Q: The target is the DUF6973 domain-containing protein from Streptomyces cinereoruber: MLLATFRKGRVNNAIRHFMWQTSLTFFYGARAAKRLGDAHEWGESGTDTKIDQHNNSVARSFAVRNWWSMLRWYYSGSFWWNLRHYALVYINKVYLKTRWP

The starting antibody Fv, numbered sequentially along each chain, is: VH: EVQLVESGGGLVQPGGSLRLSCVASGLTLDDPYPSWVRQAPGKGLEWVSAIYGLRGSTYYSDSVKGRFTISRDSSMNTLYLQMDSLRVEDTAVYFCARLGPEEEGGVITNALGFAYWGQGTLVTVSS VL: QSVVTQPPSVSAAPGQKVTISCSGGSFDSDDLYVSWYQQLPGTAPKLLIYDNNKRPSGIPDRFSGSKSGTSATLDITGLQTGDEADYYCGTYDYNEDISVFGGGTKLTVL

Computed backbone of the complex, before any changes:
Amino acid sequence: MLLATFRKGRVNNAIRHFMWQTSLTFFYGARAAKRLGDAHEWGESGTDTKIDQHNNSVARSFAVRNWWSMLRWYYSGSFWWNLRHYALVYINKVYLKTRWP
Amino acid sequence: EVQLVESGGGLVQPGGSLRLSCVASGLTLDDPYPSWVRQAPGKGLEWVSAIYGLRGSTYYSDSVKGRFTISRDSSMNTLYLQMDSLRVEDTAVYFCARLGPEEEGGVITNALGFAYWGQGTLVTVSS
Amino acid sequence: QSVVTQPPSVSAAPGQKVTISCSGGSFDSDDLYVSWYQQLPGTAPKLLIYDNNKRPSGIPDRFSGSKSGTSATLDITGLQTGDEADYYCGTYDYNEDISVFGGGTKLTVL
């Protein structure tokens, strides 16, 4: 029970960071997204910070590379659904991390 | 078919102003990184400015910050560079440039490289 | 603030291989990407390599790029006289949204 709850919490955290950082990058650019991501991690340390910093960087790269797809999702009303979908795909492929390394 | 066309260059005295335009056809300038890149006569390439993101965040090289203003009109598919307080060292050919799309397996992504360039417009700042 | 350094010139005979280097302080970062451009006199630059090592459609495979440690390289094999041009590396750091070009390398084919 505790291990399953702990794993679910880290999966949810990876999804939230991915969706947050991709959307910030899409709207405002990677520089703004990184500054806000770094501010969010201020005063935090250890494994969780390394995981979050990695996932934030993956999210920024996804947004820059897939800008046209995100634009299409934005205007079609499927933006958040697709971001969550790709977060799950990236977790399954271990592009987003739920543990370190 | 794909074209970026710059205009608005010319001869201007130091301290003067010019507004450059880049009109795109066959591609959109709503991509996250349409840029101005300049090249002084006999010199290398220098990135000048870009717009990034749907909300249009602007970025400038240190050499032009505070004097140049980049903007975009999506309805006219046009990128602008307002150049104020021009100096002799701003003399250059100014290119409009954009990242290239790359398609693999039906997925379109941005190549992290300037695949599209205009012909350039010459700005000469001289007494 | 970044300075991107290239040798000012390189040369080699037709059919030979040449390597053009590009270096900078942030090149060991996974968040910095390198592109390479060919510029013939009086023309706009032409993209040869993007994403460190990928070629756009229409660029022959005798052009190749790599990024390792603090540097990136453009390799040109089977040199032809038409390869004589200026070559630039460009960097894009998508965490800073800034691009920087190297100073350029003049390739002479002797």

A: Every structure and every shift in binding here is a computed prediction, unconfirmed by experiment.

Q: What happens with heavy P32F, heavy Y52L and light N95F together?

A: The calculation disfavors them. Originally, heavy Pro32 in CDR-H1 rests on target Trp67, heavy Tyr52 in CDR-H2 lies against target Thr25 and Gly29, and light Asn95 in CDR-L3 touches target Lys34 and hydrogen-bonds to Arg60. Phenylalanine cannot form that bond, but the variant has no reliable pose, so the cause stays open.

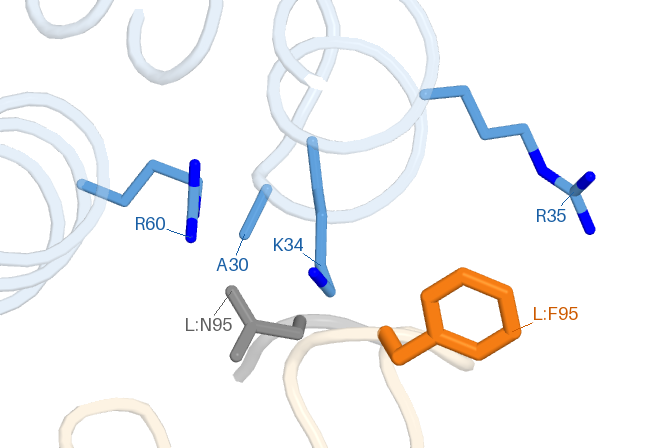
Light N95F near target Lys34 and Arg60, with the old side chain gray, the new one orange and target residues blue. These views use one predicted model apiece and draw its polar contacts as dashes; the text follows the consensus of the predictions, so the two can differ.

Q: How do heavy G53D and L54T, both in CDR-H2, fare?

A: They are predicted to destabilize the complex. Heavy Gly53 grazes target Phe26, Phe27 and Trp67. Heavy Leu54 forms backbone-to-backbone hydrogen bonds with target Phe26 and Phe27 and packs against them and Tyr74. The new arrangement is uncertain, though a charge and a short polar side chain may suit this aromatic patch poorly.

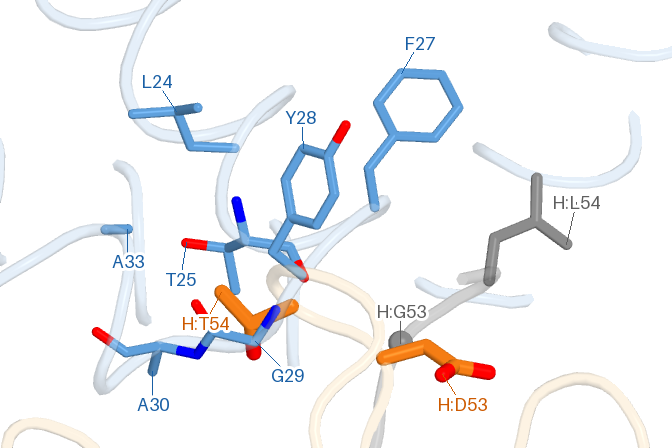
Heavy G53D and L54T, laid onto the earlier pose, near target Thr25, Phe27 and Tyr28.

Q: And light D31E, in CDR-L1?

A: The calculation is essentially indifferent. Glutamate hydrogen-bonds to target Ser57 just as aspartate does, so the extra length seems tolerated. The starting design remains the running best.

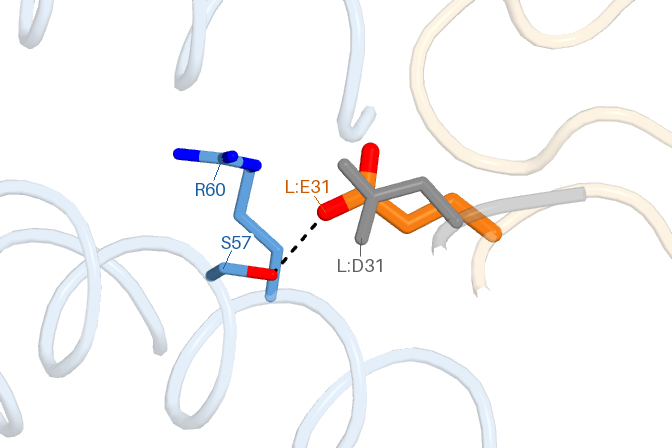
Light D31E beside target Ser57 and Arg60.

Q: What about heavy R55G with heavy V107E?

A: The pair underperforms in silico. Heavy Arg55 in CDR-H2 bonds backbone to backbone with target Phe27 and leans on Phe27 and Tyr28, while heavy Val107 in CDR-H3 has no consistent contact. The variant cannot be placed with confidence. Glycine might cost side-chain packing and loosen the loop, but its effect is not isolated.

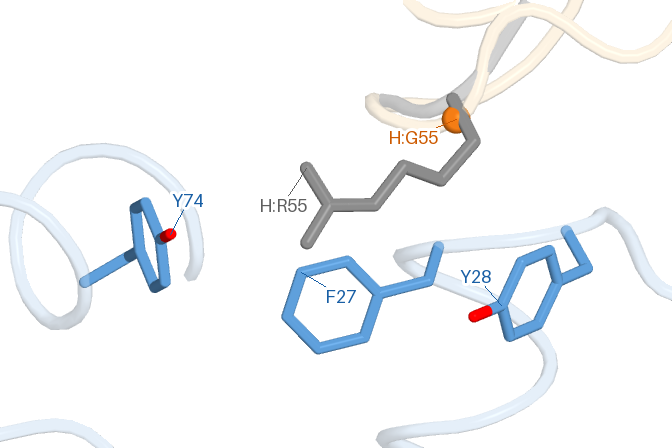
Heavy R55G near target Phe27, Tyr28 and Tyr74.

Q: Suppose the swaps are heavy P32N and light Y94N.

A: Binding is predicted to diminish. They remove the proline against target Trp67 and the CDR-L3 tyrosine spanning helical target residues Arg60, Ser61 and Val64. No dependable pose emerges, but asparagine plausibly offers too little nonpolar surface at one or both sites.

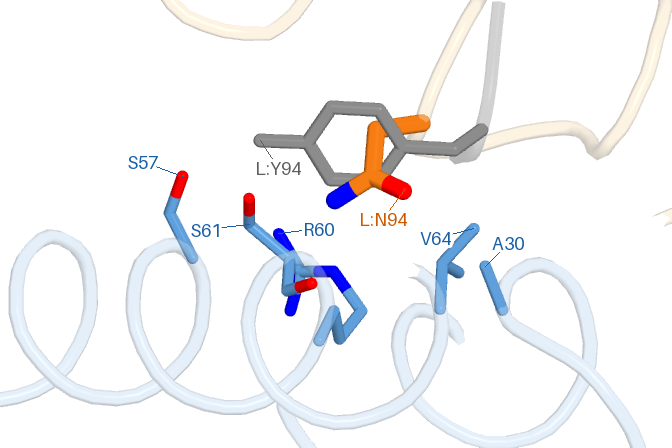
Light Y94N facing target Arg60, Ser61 and Val64.

Q: What does light D31Q do?

A: Predicted binding stays about level. Glutamine keeps the hydrogen bond to target Ser57, suggesting that this contact needs no negative charge. Elsewhere, heavy Ser57 gains packing on target Tyr28, and light Tyr94 loses its packing on target Arg60.

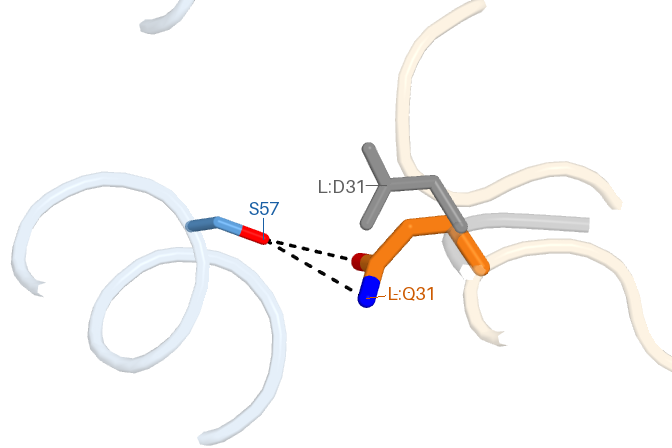
Light D31Q beside target Ser57.

Q: And heavy P32D combined with light N95L?

A: The modelled interface deteriorates sharply. A charge replaces the proline on target Trp67, and leucine cannot reproduce the side-chain hydrogen bonding of light Asn95, which engages target Arg60. Either could matter, and the variant's contacts are unresolved.

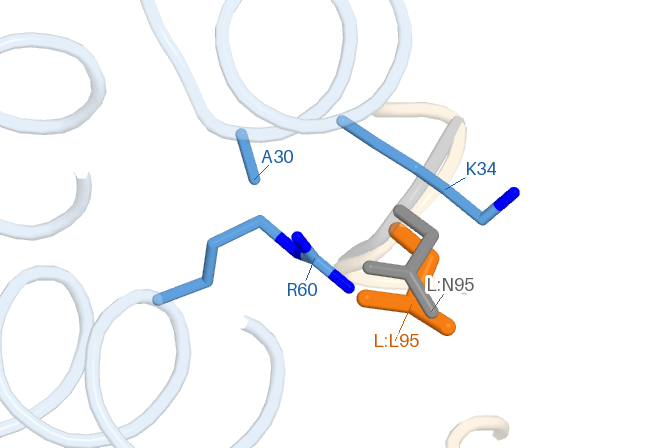
Light N95L near target Ala30, Lys34 and Arg60.

Q: What comes of heavy L54P, light D51E and light Y92S?

A: This step is strongly disfavored by the calculation and yields no trustworthy pose. Proline lacks an amide hydrogen, so it could disrupt the backbone pairing of heavy Leu54 with target Phe26 and Phe27. Light Asp51 in CDR-L2 forms a salt bridge with target Arg65, which a longer acid might misalign. Light Tyr92 in CDR-L3 only brushes target Val64.

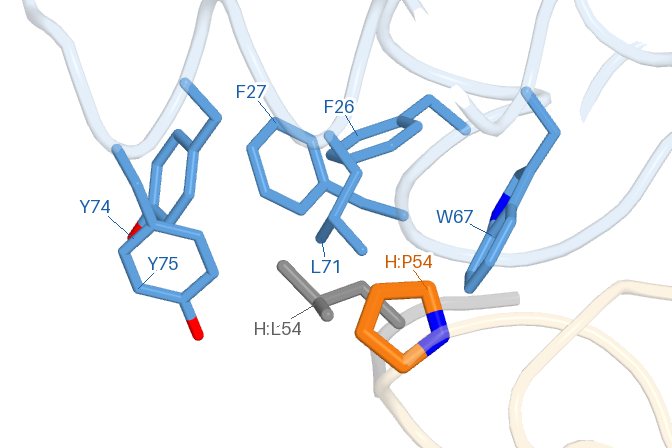
Heavy L54P among target Phe26, Phe27 and Tyr74.

Q: How about heavy G53M and Y59E in CDR-H2?

A: Together they are predicted to diminish binding. Methionine may crowd the spot where heavy Gly53 skims target Phe26, Phe27 and Trp67. Glutamate could attract target Arg31, but gives up the ring that heavy Tyr59 lays against it. Without a settled pose, both ideas are tentative.

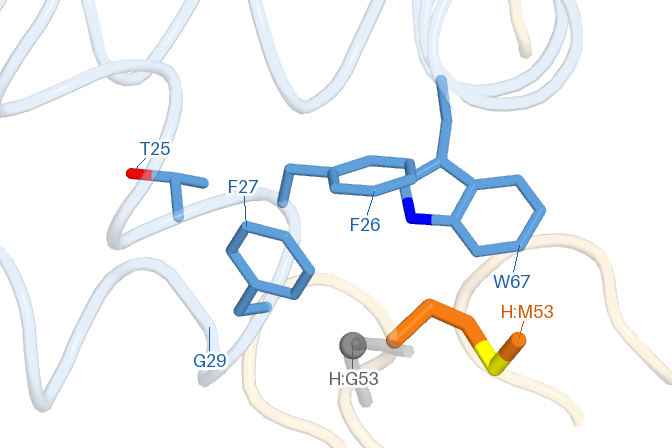
Heavy G53M, laid onto the earlier pose, near target Phe26, Phe27 and Trp67.

Q: What if heavy L54S is paired with heavy R55L?

A: The variant underperforms badly in silico. Both original residues combine backbone hydrogen bonds with packing in the target's Phe26 to Tyr28 stretch. The new contacts are unclear, though serine would presumably cover much less of those rings than heavy Leu54 does.

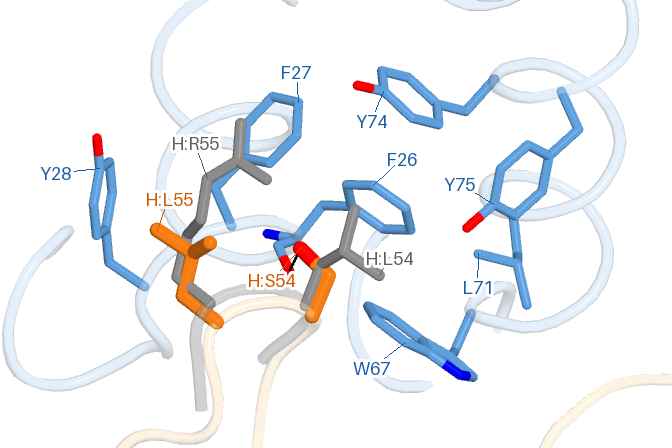
Heavy L54S and R55L near target Phe26, Phe27, Tyr28 and Tyr74.

Q: And heavy L54Y alone?

A: It performs about the same in silico. Tyrosine keeps the backbone bonds and the packing on target Phe26, Phe27 and Tyr74, reaches Leu71, and hydrogen-bonds to Tyr75. The site apparently accepts a large aromatic, but the added contacts bring no clear gain, and leucine stays.

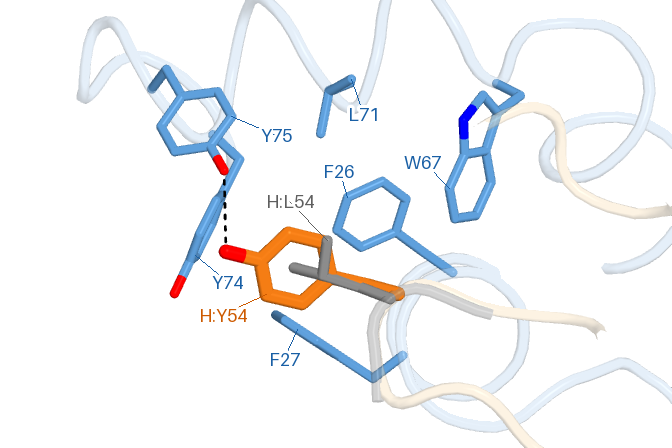
Heavy L54Y among target Phe26, Phe27, Leu71, Tyr74 and Tyr75.

Q: What does heavy D30S do in CDR-H1?

A: It is predicted to boost binding and becomes the running best. Aspartate hardly reaches target Trp67, whereas serine hydrogen-bonds to it through its own backbone. A small neutral residue may let the loop settle closer to the tryptophan. Heavy Ser57 also picks up packing on target Tyr28.

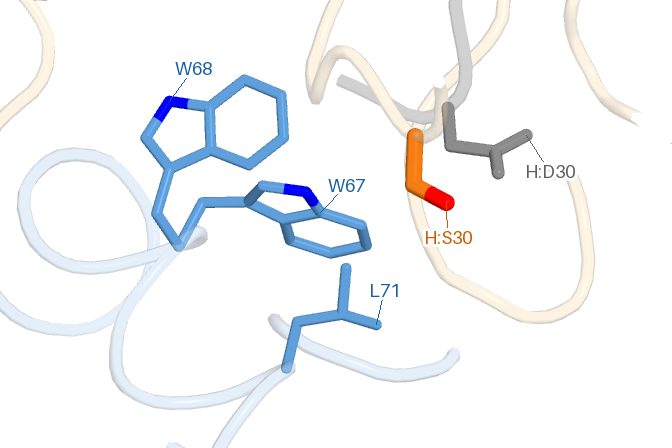
Heavy D30S near target Trp67, Trp68 and Leu71.

Q: On that background, what about heavy I108P and light S29L?

A: The modelled interface deteriorates, so neither is kept. Heavy position 108 in CDR-H3 packs against target Trp68 as either residue, and light position 29 in CDR-L1 has no stable contact either way. The contacts do not explain the loss.

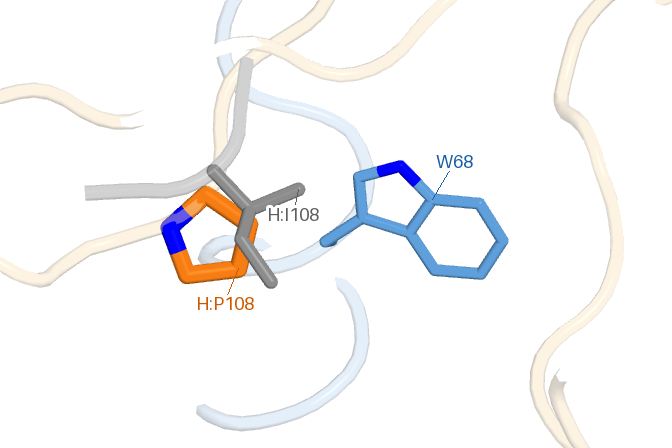
Heavy I108P against target Trp68.

Q: And light D97I, in CDR-L3?

A: It is predicted to destabilize the complex substantially. Light Asp97 packs against target Gly29 and Ala30 and hydrogen-bonds to the backbone of Ala30 and Arg31, where a loop leads into a helix. Isoleucine retains only the Ala30 packing. A carboxylate suits the exposed amide groups at a helix start, so losing those bonds probably accounts for the drop.

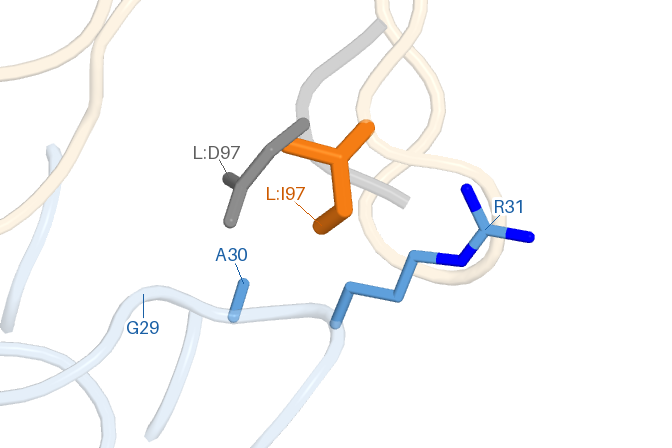
Light D97I beside target Gly29, Ala30 and Arg31.

Q: How do heavy V107E and T109R fare in CDR-H3?

A: The calculation shows little change, and the running best stands. Heavy position 107 still has no lasting contact. Heavy Thr109 only grazes target Arg65 and Asn66, while arginine packs against Arg65 but brings like charges close. Packing and repulsion may offset each other.

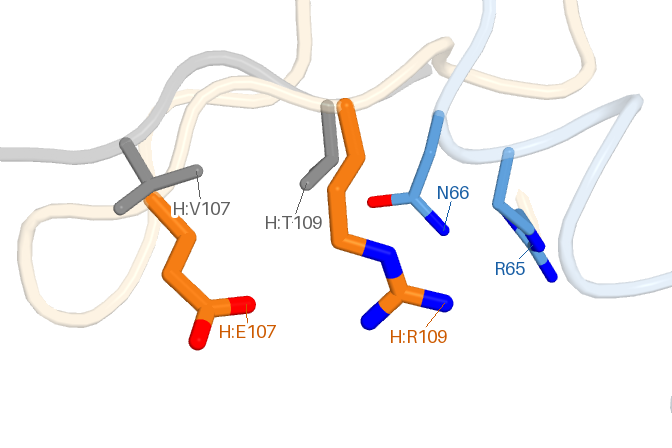
Heavy V107E and T109R, with target Arg65 and Asn66.

Q: What about heavy P101T with light Y94F?

A: The calculation favors the pair, and both join the running best. In CDR-H3, threonine packs against target Trp68, which proline scarcely touched. Light Phe94 keeps a ring on target Ser61 and Val64 but leaves Arg60, and heavy Asn110 and light Tyr33 lose packing on target Arg65. Better coverage of target Trp68 may help, though neither swap can be credited alone.

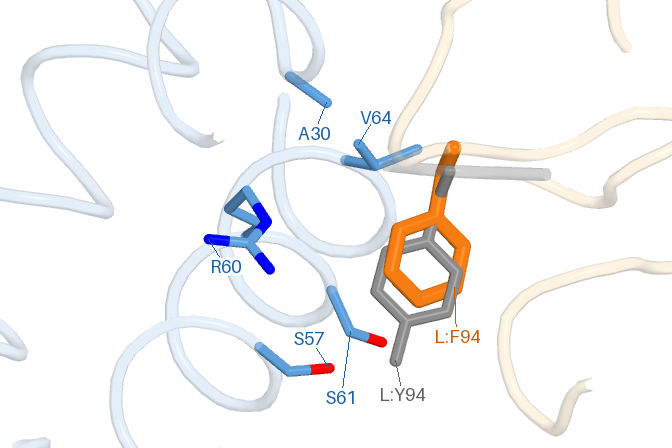
Light Y94F facing target Arg60, Ser61 and Val64.

Q: Suppose the step is heavy D31W, S57K and N110D.

A: Predicted binding diminishes greatly. Heavy Asp31 in CDR-H1 brushes target Trp67 and Trp68, and tryptophan brushes only Trp67. In CDR-H2, lysine trades the hydrogen bond from heavy Ser57 to the target Tyr28 backbone for packing. In CDR-H3, heavy Asp110 keeps backbone pairing with target Arg65 and packs against it, but loses asparagine's bonds to Trp68 and the Val64 backbone, perhaps because its side chain cannot donate.

Light Asp31 gains a salt bridge with target Arg60, but the bonds from heavy Ser30 to target Trp67 and light Asn95 to target Arg60 vanish. These scattered hydrogen-bond losses are a plausible cause.

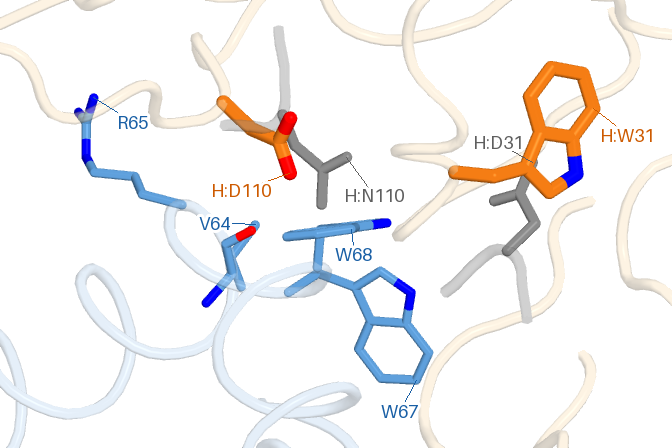
Heavy N110D and D31W near target Val64, Arg65, Trp67 and Trp68.

Q: And heavy Y52L, L99W and T109R?

A: The trio outperforms the running best in silico and replaces it. Heavy Tyr52 covers target Thr25, Gly29 and Val64, while leucine touches only Gly29. Heavy Trp99 in CDR-H3 now packs on target Val64, where Leu99 had no regular contact, so it may fill space the tyrosine vacates. Heavy Arg109 hydrogen-bonds to target Asn66. Heavy Asp31 gains packing on target Trp68, and light Asn95 loses its bond to target Arg60. Y52L and T109R each appeared earlier without a gain, so the combination may matter.

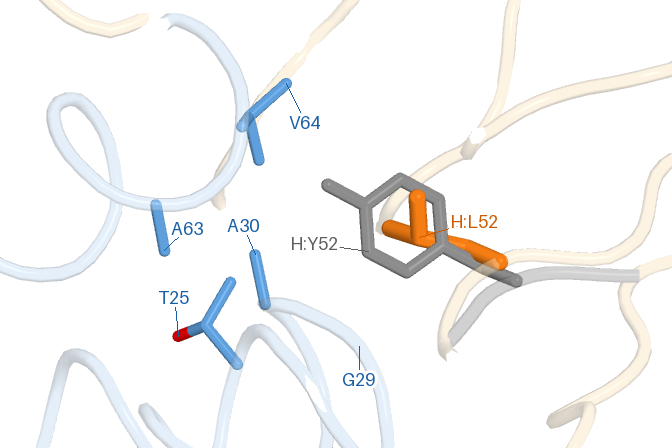
Heavy Y52L near target Thr25, Gly29 and Val64.

Q: Which design is best overall?

A: The one carrying heavy D30S, Y52L, L99W, P101T and T109R with light Y94F. It far outperforms the start in silico, and its interface is confidently predicted: VH: EVQLVESGGGLVQPGGSLRLSCVASGLTLSDPYPSWVRQAPGKGLEWVSAILGLRGSTYYSDSVKGRFTISRDSSMNTLYLQMDSLRVEDTAVYFCARWGTEEEGGVIRNALGFAYWGQGTLVTVSS VL: QSVVTQPPSVSAAPGQKVTISCSGGSFDSDDLYVSWYQQLPGTAPKLLIYDNNKRPSGIPDRFSGSKSGTSATLDITGLQTGDEADYYCGTYDFNEDISVFGGGTKLTVL

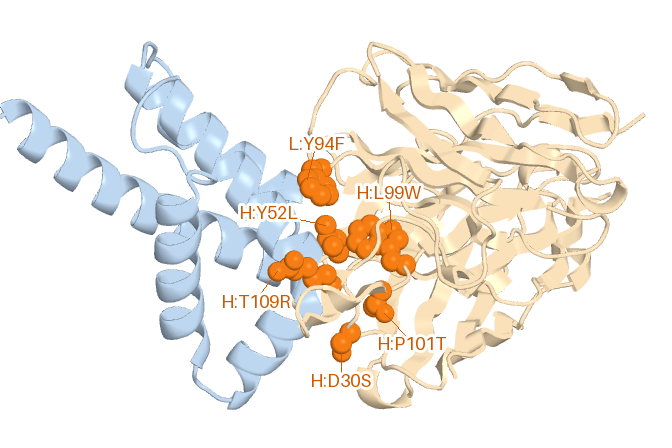
The final complex, with the target pale blue, the binder pale orange and side chains that differ from the start as orange spheres.

Q: What does this target want from a binder?

A: The predictions favor backbone pairing and broad packing at target Phe26 to Tyr28, supplied by leucine or tyrosine at heavy 54 alongside heavy Arg55. Around target Trp67 and Trp68, they favor small, neutral heavy Ser30, with heavy Pro32 and Ile108 retained for packing. In the best design, target Val64 meets the rings of heavy Trp99 and light Phe94.

For polar contacts, the clearest preference is light Asp97 against the target backbone at Ala30 and Arg31. Heavy Ser57, Arg109 and Asn110 also supply hydrogen bonds, and light Asp51 pairs with target Arg65. Light 31 accepts aspartate, glutamate or glutamine.

The calculation argues against trading light Asp97 for a nonpolar residue such as isoleucine. Less certainly, because these swaps came in groups, it discourages enlarging heavy Gly53, putting small polar residues or proline at heavy 54, and replacing heavy Pro32, Arg55 or Asn110.